Designing a minibinder against the heme-degrading monooxygenase HmoA of Paenibacillus

Target sequence: MILEAATLYIKPGAINDFESVFRSAYGIISKMQGYLGHELYKCIENKDEYILLIRWNAIHDRSIGLRHSPEYKEWNALLQPFYDPQPEVKHYIDIPVEGREYEREKRMNKDE

Starting binder: SAEEAKQAYLRRLRRAAARLKGEIKYLREHGSDTTDEAIVLDIIDFKQGQLADTYGFIREVLAQ

The predicted pose of the binder on its target:
Amino acid sequence: MILEAATLYIKPGAINDFESVFRSAYGIISKMQGYLGHELYKCIENKDEYILLIRWNAIHDRSIGLRHSPEYKEWNALLQPFYDPQPEVKHYIDIPVEGREYEREKRMNKDE
Amino acid sequence: SAEEAKQAYLRRLRRAAARLKGEIKYLREHGSDTTDEAIVLDIIDFKQGQLADTYGFIREVLAQ
Repeated sequence: MILEAATLYIKPGAINDFESVFRSAYGIISKMQGYLGHELYKCIENKDEYILLIRWNAIHDRSIGLRHSPEYKEWNALLQPFYDPQPEVKHYIDIPVEGREYEREKRMNKDE
Repeated sequence: SAEEAKQAYLRRLRRAAARLKGEIKYLREHGSDTTDEAIVLDIIDFKQGQLADTYGFIREVLAQ
């Protein structure tokens, strides 16, 4: 599994519109190849800041690349106008911990 | 002022470009040390797109 963590900085006058548009865009992101889920969190310390966490299947085929998919282009076009500046994005691999390691290993062994 | 806001935005864009360049360089040199090469290449492609967008925003601001 790959965790994509995007720190979002939203234009001050656009917060309510952003949240509404983001909710309406669920049908776009959920169709992307390798998508496992996402969560959006609002920063308590800074009302114009969010963290978007997207989980991707680490073993899925990204043969075209995420940025070039029609779904990504549509998603980006809807959300890009809200950002100032553009998101800071990092990618993380999962490190096995209690229970999660067990469940992930069972899934991988099944796929062999 | 409008000029101060413009210059502040340019500073943020230039910082973002510098960060992206550093991340891409690191991924090219070391990304496959701990991560599947196909995944690393996909992340590089994504960040190269962000860098290109950032340069585009800089050009737009400078043309104003």

All structures and binding changes here come from computer prediction, not from laboratory measurement.

1. The starting binder is the first reference. Its R19, in helix 1, rests against target E88, and its D45, in helix 2, hydrogen-bonds to target H68. Is R19H/D45N tolerated without loss of affinity? Result: No, predicted affinity drops. Neither new residue holds a steady contact, and binder Q50 loses its hydrogen bond to the target's P87 backbone. The shorter histidine and the uncharged asparagine may both be poorer partners.

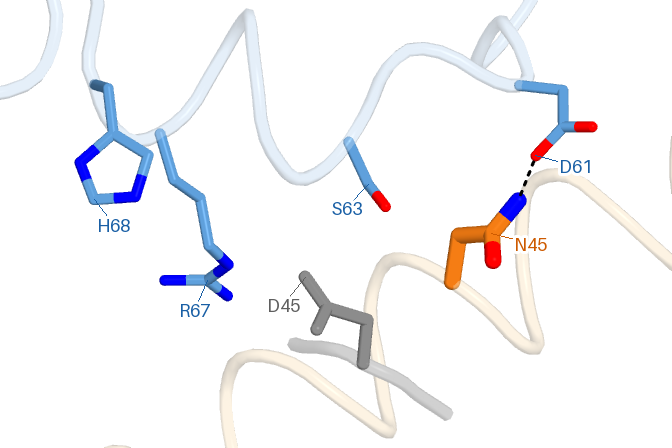
D45N near target R67 and H68, with the old side chain gray, the new one orange and target residues blue. Throughout, dashed lines are the polar contacts of just the one model drawn; a bond that most other predictions lack is treated as absent in the text.

2. Binder A16 has no steady contact, while T34, ending helix 1, and T35, in the loop, only graze target I93. Is A16S/T34V/T35V neutral for binding? Result: No, it is predicted to be beneficial, and becomes the reference. Both valines pack against I93, and S16 brushes target Q86. Replacing threonine's hydroxyl with a methyl plausibly suits the nonpolar isoleucine, though the substitutions are not tested separately.

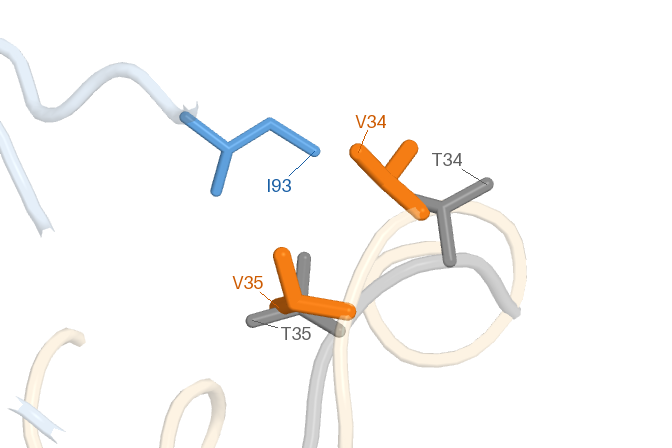
T34V and T35V beside target I93.

3. In binder helix 2, K47 and Q50 hydrogen-bond to the backbone of target V89 and P87, respectively. Would K47L/Q50E tighten or loosen the grip on the target? Result: Loosen it, in the model. E50 gains a salt bridge to target R67 and a hydrogen bond to target Y72, but L47 has no steady partner and binder V34 leaves target I93. The new pairings apparently cannot replace the backbone bonds.

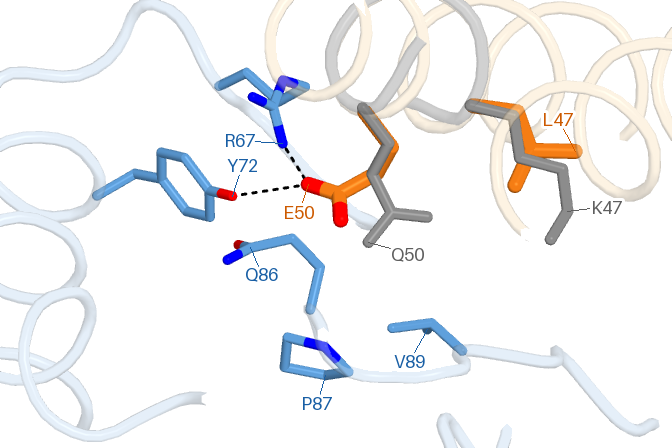
K47L and Q50E with target R67, Y72, P87 and V89.

4. In binder helix 1, S16 brushes target Q86 and L20 has no lasting contact. Does S16K/L20Y enhance binding? Result: No, it reduces predicted binding. K16 forms a salt bridge with target E88 and Y20 grazes target P87, while binder R19 loses its contact with E88. The lysine may simply compete with the arginine for the same partner.

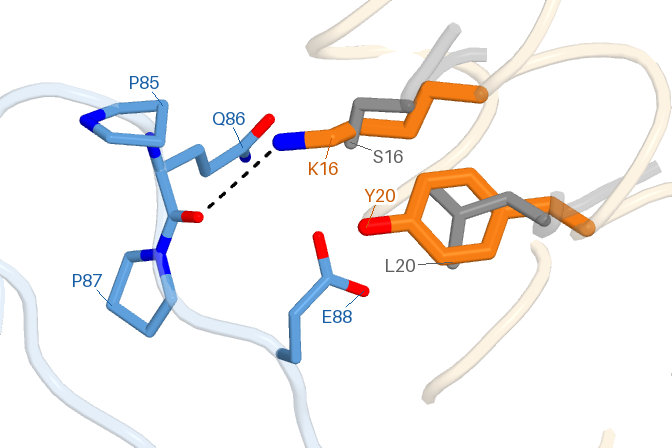
S16K and L20Y near target Q86, P87 and E88.

5. Binder D45 hydrogen-bonds to target H68, and K47 to the target's V89 backbone. Is complex formation favoured or disfavoured by D45I/K47M? Result: Strongly disfavoured, by prediction. I45 packs against target I64, and M47 makes no steady contact. Neither side chain can replace the lost hydrogen bonds, and the added nonpolar contact seems poor compensation.

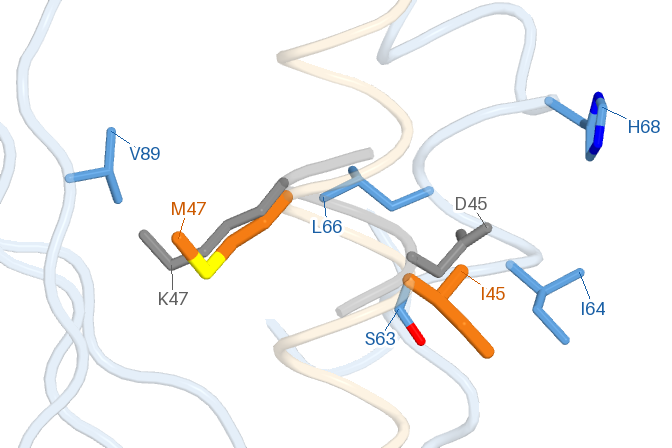
D45I and K47M with target I64, H68 and V89.

6. Binder R19 lies against target E88, E23 skims target K90, and I43, in helix 2, packs against target H91. Is binding preserved in R19Y/E23Q/I43Q? Result: No, predicted binding falls sharply. Y19 and Q23 only graze the target around K90, while Q43 stays against H91 and adds a hydrogen bond. Removing charges that complement E88 and K90 may hurt, as may placing a polar amide where isoleucine was.

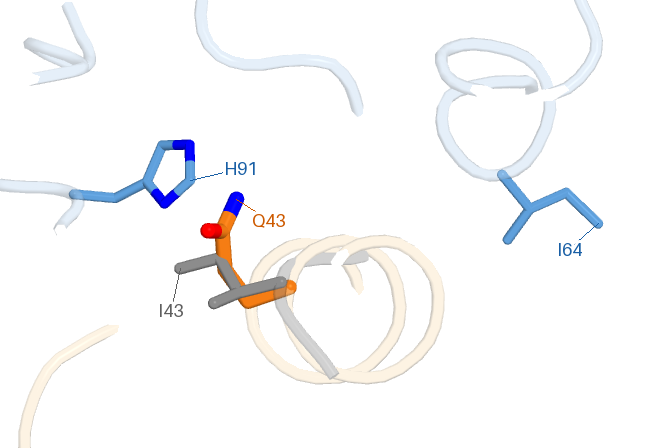
I43Q beside target I64 and H91.

7. Binder Y9, in helix 1, rests on target D84, R19 rests on target E88, and K47 bonds to the target's V89 backbone. Is Y9R/R19M/K47T tolerated without loss of affinity? Result: No, computed affinity declines. R9 makes a salt bridge with D84, but M19 hardly reaches E88 and T47 has no steady contact. The loss of the long, basic side chains at 19 and 47 probably outweighs the new bridge.

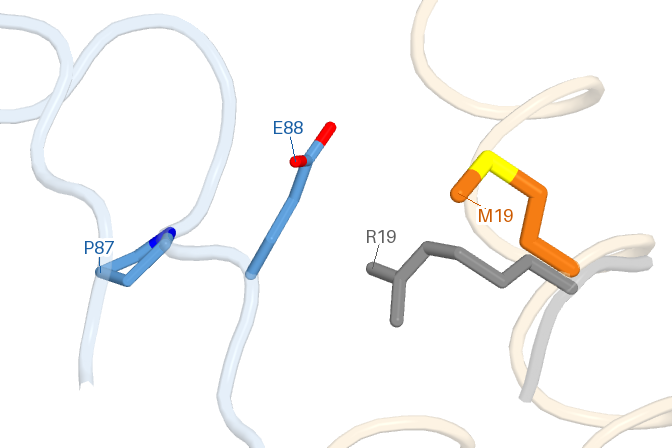
R19M near target P87 and E88.

8. Binder R12, in helix 1, forms a salt bridge with target D84 and lies against target P85, while L20 has no steady partner. Is R12Y/L20S a neutral change? Result: No, it is predicted to be detrimental. Y12 keeps P85 and hydrogen-bonds to the target's Q86 backbone, but the salt bridge goes and binder V34 slips off target I93. S20 stays out of contact. The missing charge is a plausible cause, and serine may also weaken the helix.

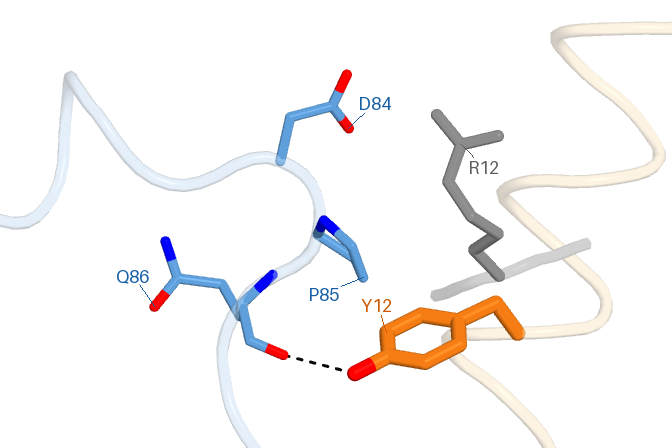
R12Y with target D84, P85 and Q86.

9. In binder helix 2, Q50 hydrogen-bonds to the target's P87 backbone and T54 to target Q86. Would Q50Y/T54I tighten or loosen the grip? Result: Tighten it, according to the model, and this variant becomes the reference. Y50 keeps the bond to P87, and I54 packs against Q86 instead of bonding to it. Together they likely cover this target loop with more nonpolar surface while retaining a polar anchor.

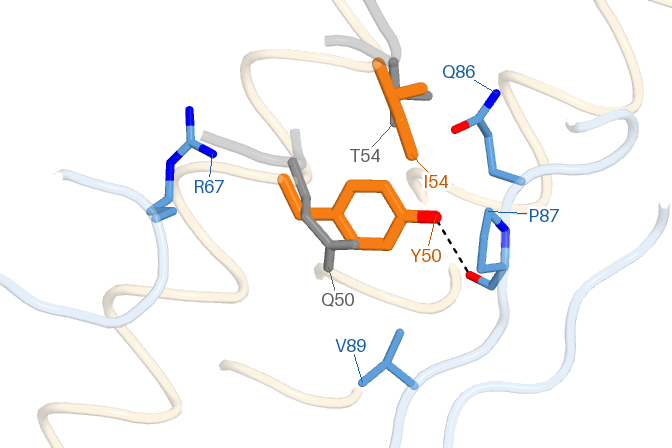
Q50Y and T54I with target R67, Q86, P87 and V89.

10. Binder D33 has no steady contact, while A38 and I43, in helix 2, rest against target H60 and H91. Does D33E/A38R/I43V enhance binding? Result: No, it greatly reduces predicted binding. E33 and R38 find no lasting partner, and V43 still meets H91. Binder Y50 trades its bond to target P87 for one to target E4, and binder F46 leaves target V89. The smaller valine or the bulky arginine may shift how helix 2 sits.

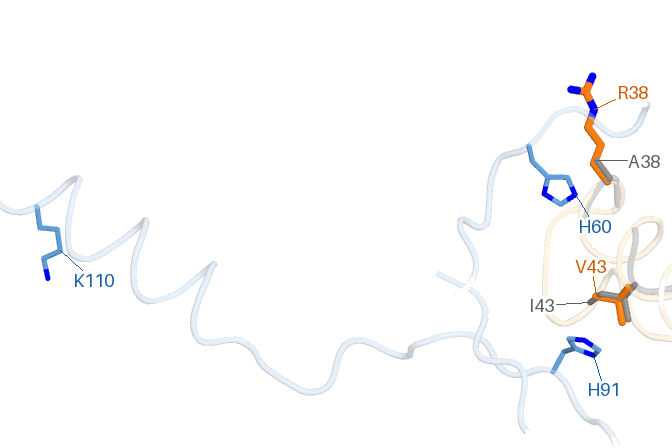
A38R and I43V with target H60 and H91.

11. Near the start of binder helix 2, E37 has no steady partner and A38 touches target H60. Is complex formation favoured or disfavoured by E37P/A38E? Result: Neither; the prediction is about the same, and the reference stays. Neither new residue holds a contact, so the touch on H60 appears dispensable. Proline is often accommodated in the first turn of a helix.

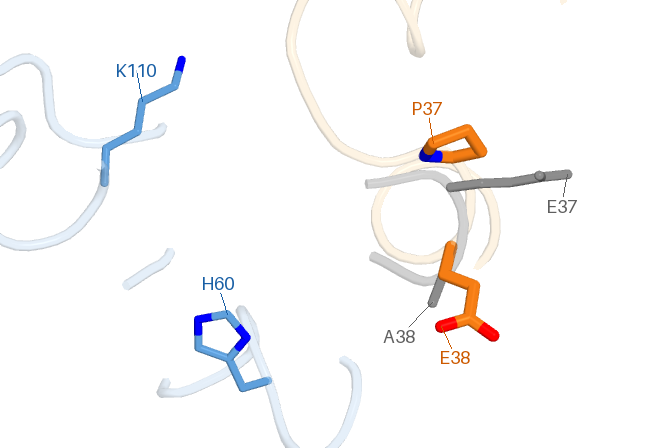
E37P and A38E near target H60 and K110.

12. Binder R19 now forms a salt bridge with target E88, D33 has no steady contact, and I43 lies against target H91. Is binding preserved in R19F/D33N/I43L? Result: No, it is predicted to weaken. F19 only skims target K90, N33 remains free, and L43 packs against target I59 and H91. Binder E23 gains a salt bridge to K90, but binder V34 loses target I93. As with the other replacements of R19, giving up the pairing with E88 is a likely cost.

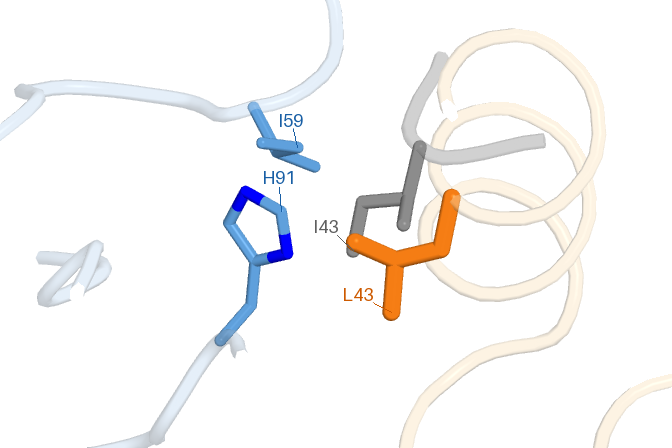
I43L beside target I59 and H91.

13. Binder V34 packs against target I93, K47 bonds to the target's V89 backbone, and D53, in helix 2, brushes target R67 and N76. Is V34G/K47E/D53S tolerated without loss of affinity? Result: No, predicted affinity falls steeply. The model cannot place this binder reliably, so its contacts are unknown. Glycine has no side chain to offer I93, and glutamate cannot donate lysine's hydrogen bond, so either could contribute.

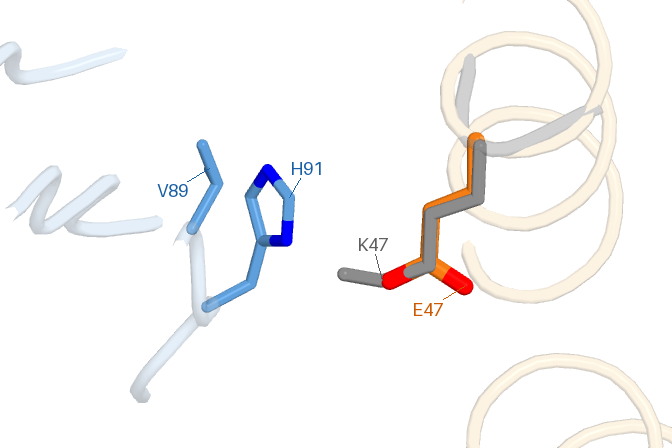
K47E near target V89 and H91, with the variant laid onto the earlier design's pose.

14. Binder V34 rests on target I93, A38 on target H60, and F57, late in helix 2, on target Q80 and Q86. Is V34I/A38E/F57E neutral for binding? Result: No, it is predicted to be highly detrimental. I34 only grazes I93, and neither glutamate holds a contact. Since A38E is tolerated in trial 11, suspicion falls on the lost ring at 57 or a poorer fit at 34.

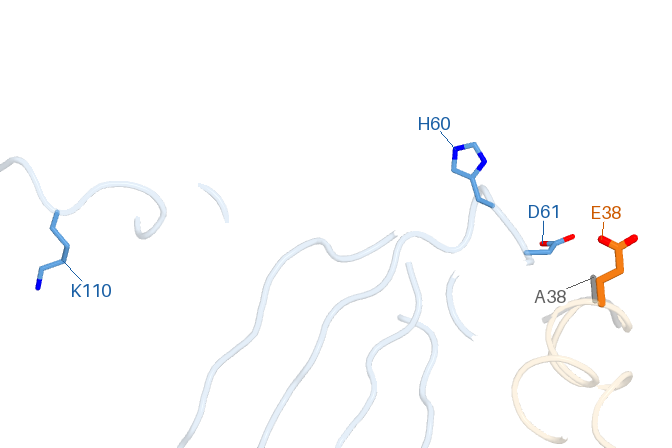
A38E near target H60 and D61.

15. Binder S32 has no steady contact, while F46, in the middle of helix 2, packs against target L66, Y72, V89 and H91. Would S32T/F46W tighten or loosen the grip? Result: Tighten it, by prediction, making this the reference. W46 lies against target I64, R67 and V89 and hydrogen-bonds to the target's G65 backbone. Binder D42 gains a bond to the target's S63 backbone, and binder Y50 settles against R67. T32 has no steady contact, so the larger ring and its NH donor are the likelier explanation.

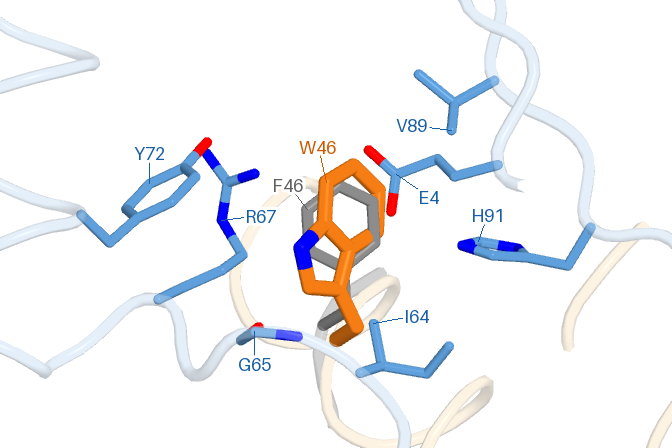
F46W among target I64, G65, R67, Y72, V89 and H91.

16. Binder R12 pairs with target D84 and touches P85, K47 bonds to the target's V89 backbone, and Y50 engages target R67, Q86 and P87. Does R12K/K47N/Y50Q enhance binding? Result: No, predicted binding is much weaker. K12 keeps P85 but loses the salt bridge, N47 has no steady contact, and Q50 only skims the surface. Binder D42 also loses its bond to target S63. The shorter side chains probably fail to reach their polar partners.

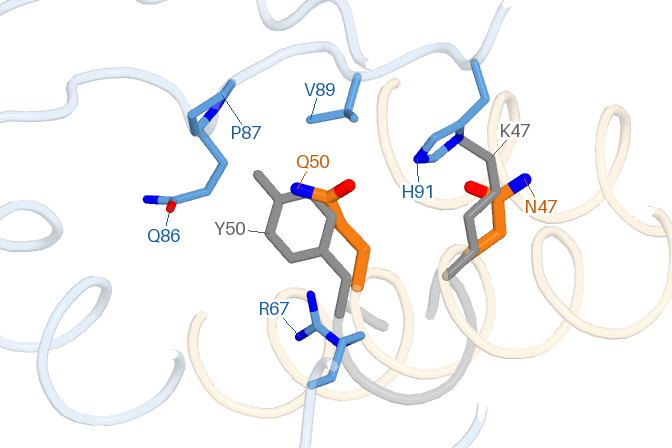
K47N and Y50Q with target R67, Q86, P87 and V89.

17. Along binder helix 2, I39 packs against target I2, G49 grazes target R67, and F57 rests on target Q80 and Q86. Is complex formation favoured or disfavoured by I39V/G49E/F57H? Result: Neither; predicted formation is essentially unaffected, and the reference is kept. V39 touches I2 and target S63, E49 lies against R67, and H57 both packs against and hydrogen-bonds to Q80. Valine and histidine seem to preserve enough of the original nonpolar and ring character.

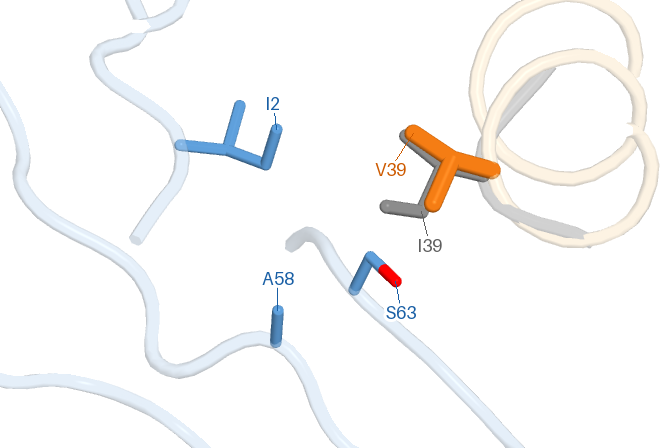
I39V with target I2, A58 and S63.

18. In binder helix 1, Y9 rests on target D84 and E23 brushes target V89. Is binding preserved in Y9K/E23I? Result: No, it is reduced in the model. Neither new residue holds a contact, and binder R19 and I39 lose their packing against target E88 and I2. Tyrosine's ring may help seat helix 1 in a way that a flexible, basic side chain does not.

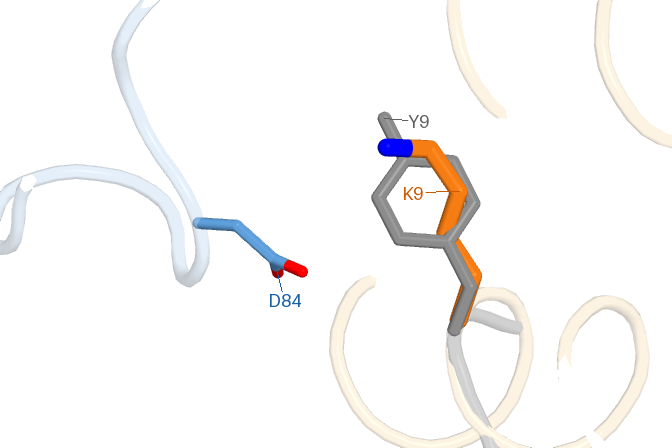
Y9K near target D84.

19. Binder L13 skims target Q86, D42 bonds to the target's S63 backbone and touches I64, and I43 packs against target H91. Is L13H/D42R/I43Y tolerated without loss of affinity? Result: No, predicted affinity drops heavily. H13 bonds to the Q86 backbone, R42 forms a salt bridge with target D61, and Y43 reaches target I2 and I64 as well as H91. However, binder I39, W46 and I54 lose their packing against I2, I64 and Q86, respectively. The bulkier residues may push helix 2 out of its seat.

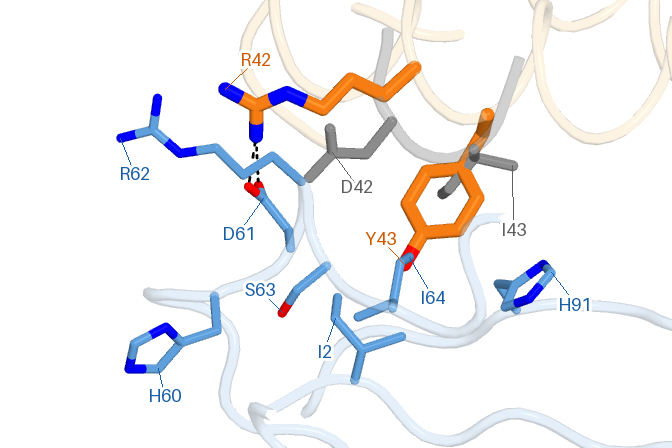
D42R and I43Y with target I2, D61, S63, I64 and H91.

The best design is the reference from trial 15, carrying A16S/S32T/T34V/T35V/F46W/Q50Y/T54I. It is predicted to bind far better than the starting binder, with a confidently modelled interface.

Final binder: SAEEAKQAYLRRLRRSAARLKGEIKYLREHGTDVVDEAIVLDIIDWKQGYLADIYGFIREVLAQ

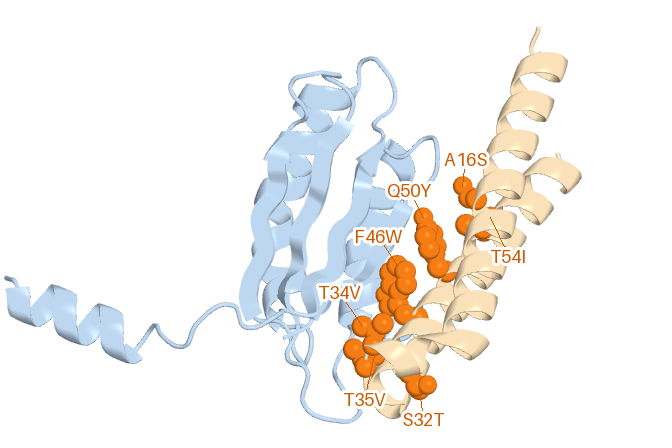
The final complex, with the target pale blue, the binder pale orange and side chains that differ from the start as orange spheres.

What does this target want from a binder? The predictions favour a core of aromatic residues that also make hydrogen bonds: binder W46 against target I64, G65, R67 and V89, and binder Y50 against target R67, Q86 and P87. Around them they favour compact nonpolar side chains, with valines at binder 34 and 35 on target I93, isoleucine or valine at 39 on target I2, and isoleucines at 43 and 54 on target H91 and Q86. Rings suit binder 9, against target D84, and 57, against target Q80.

The favoured polar contacts are binder R12 and R19 with target D84 and E88, binder D53 with target R67, and binder D42 and K47 with the target backbone at S63 and V89. Every variant that replaces R12, R19, I43, D45 or K47 is predicted to bind worse, although each also carries other substitutions. Binder positions 37, 38 and 49 appear more forgiving. The predictions argue against adding bulk at 42 and 43 together, and against gaining a salt bridge at the expense of established packing or backbone hydrogen bonds.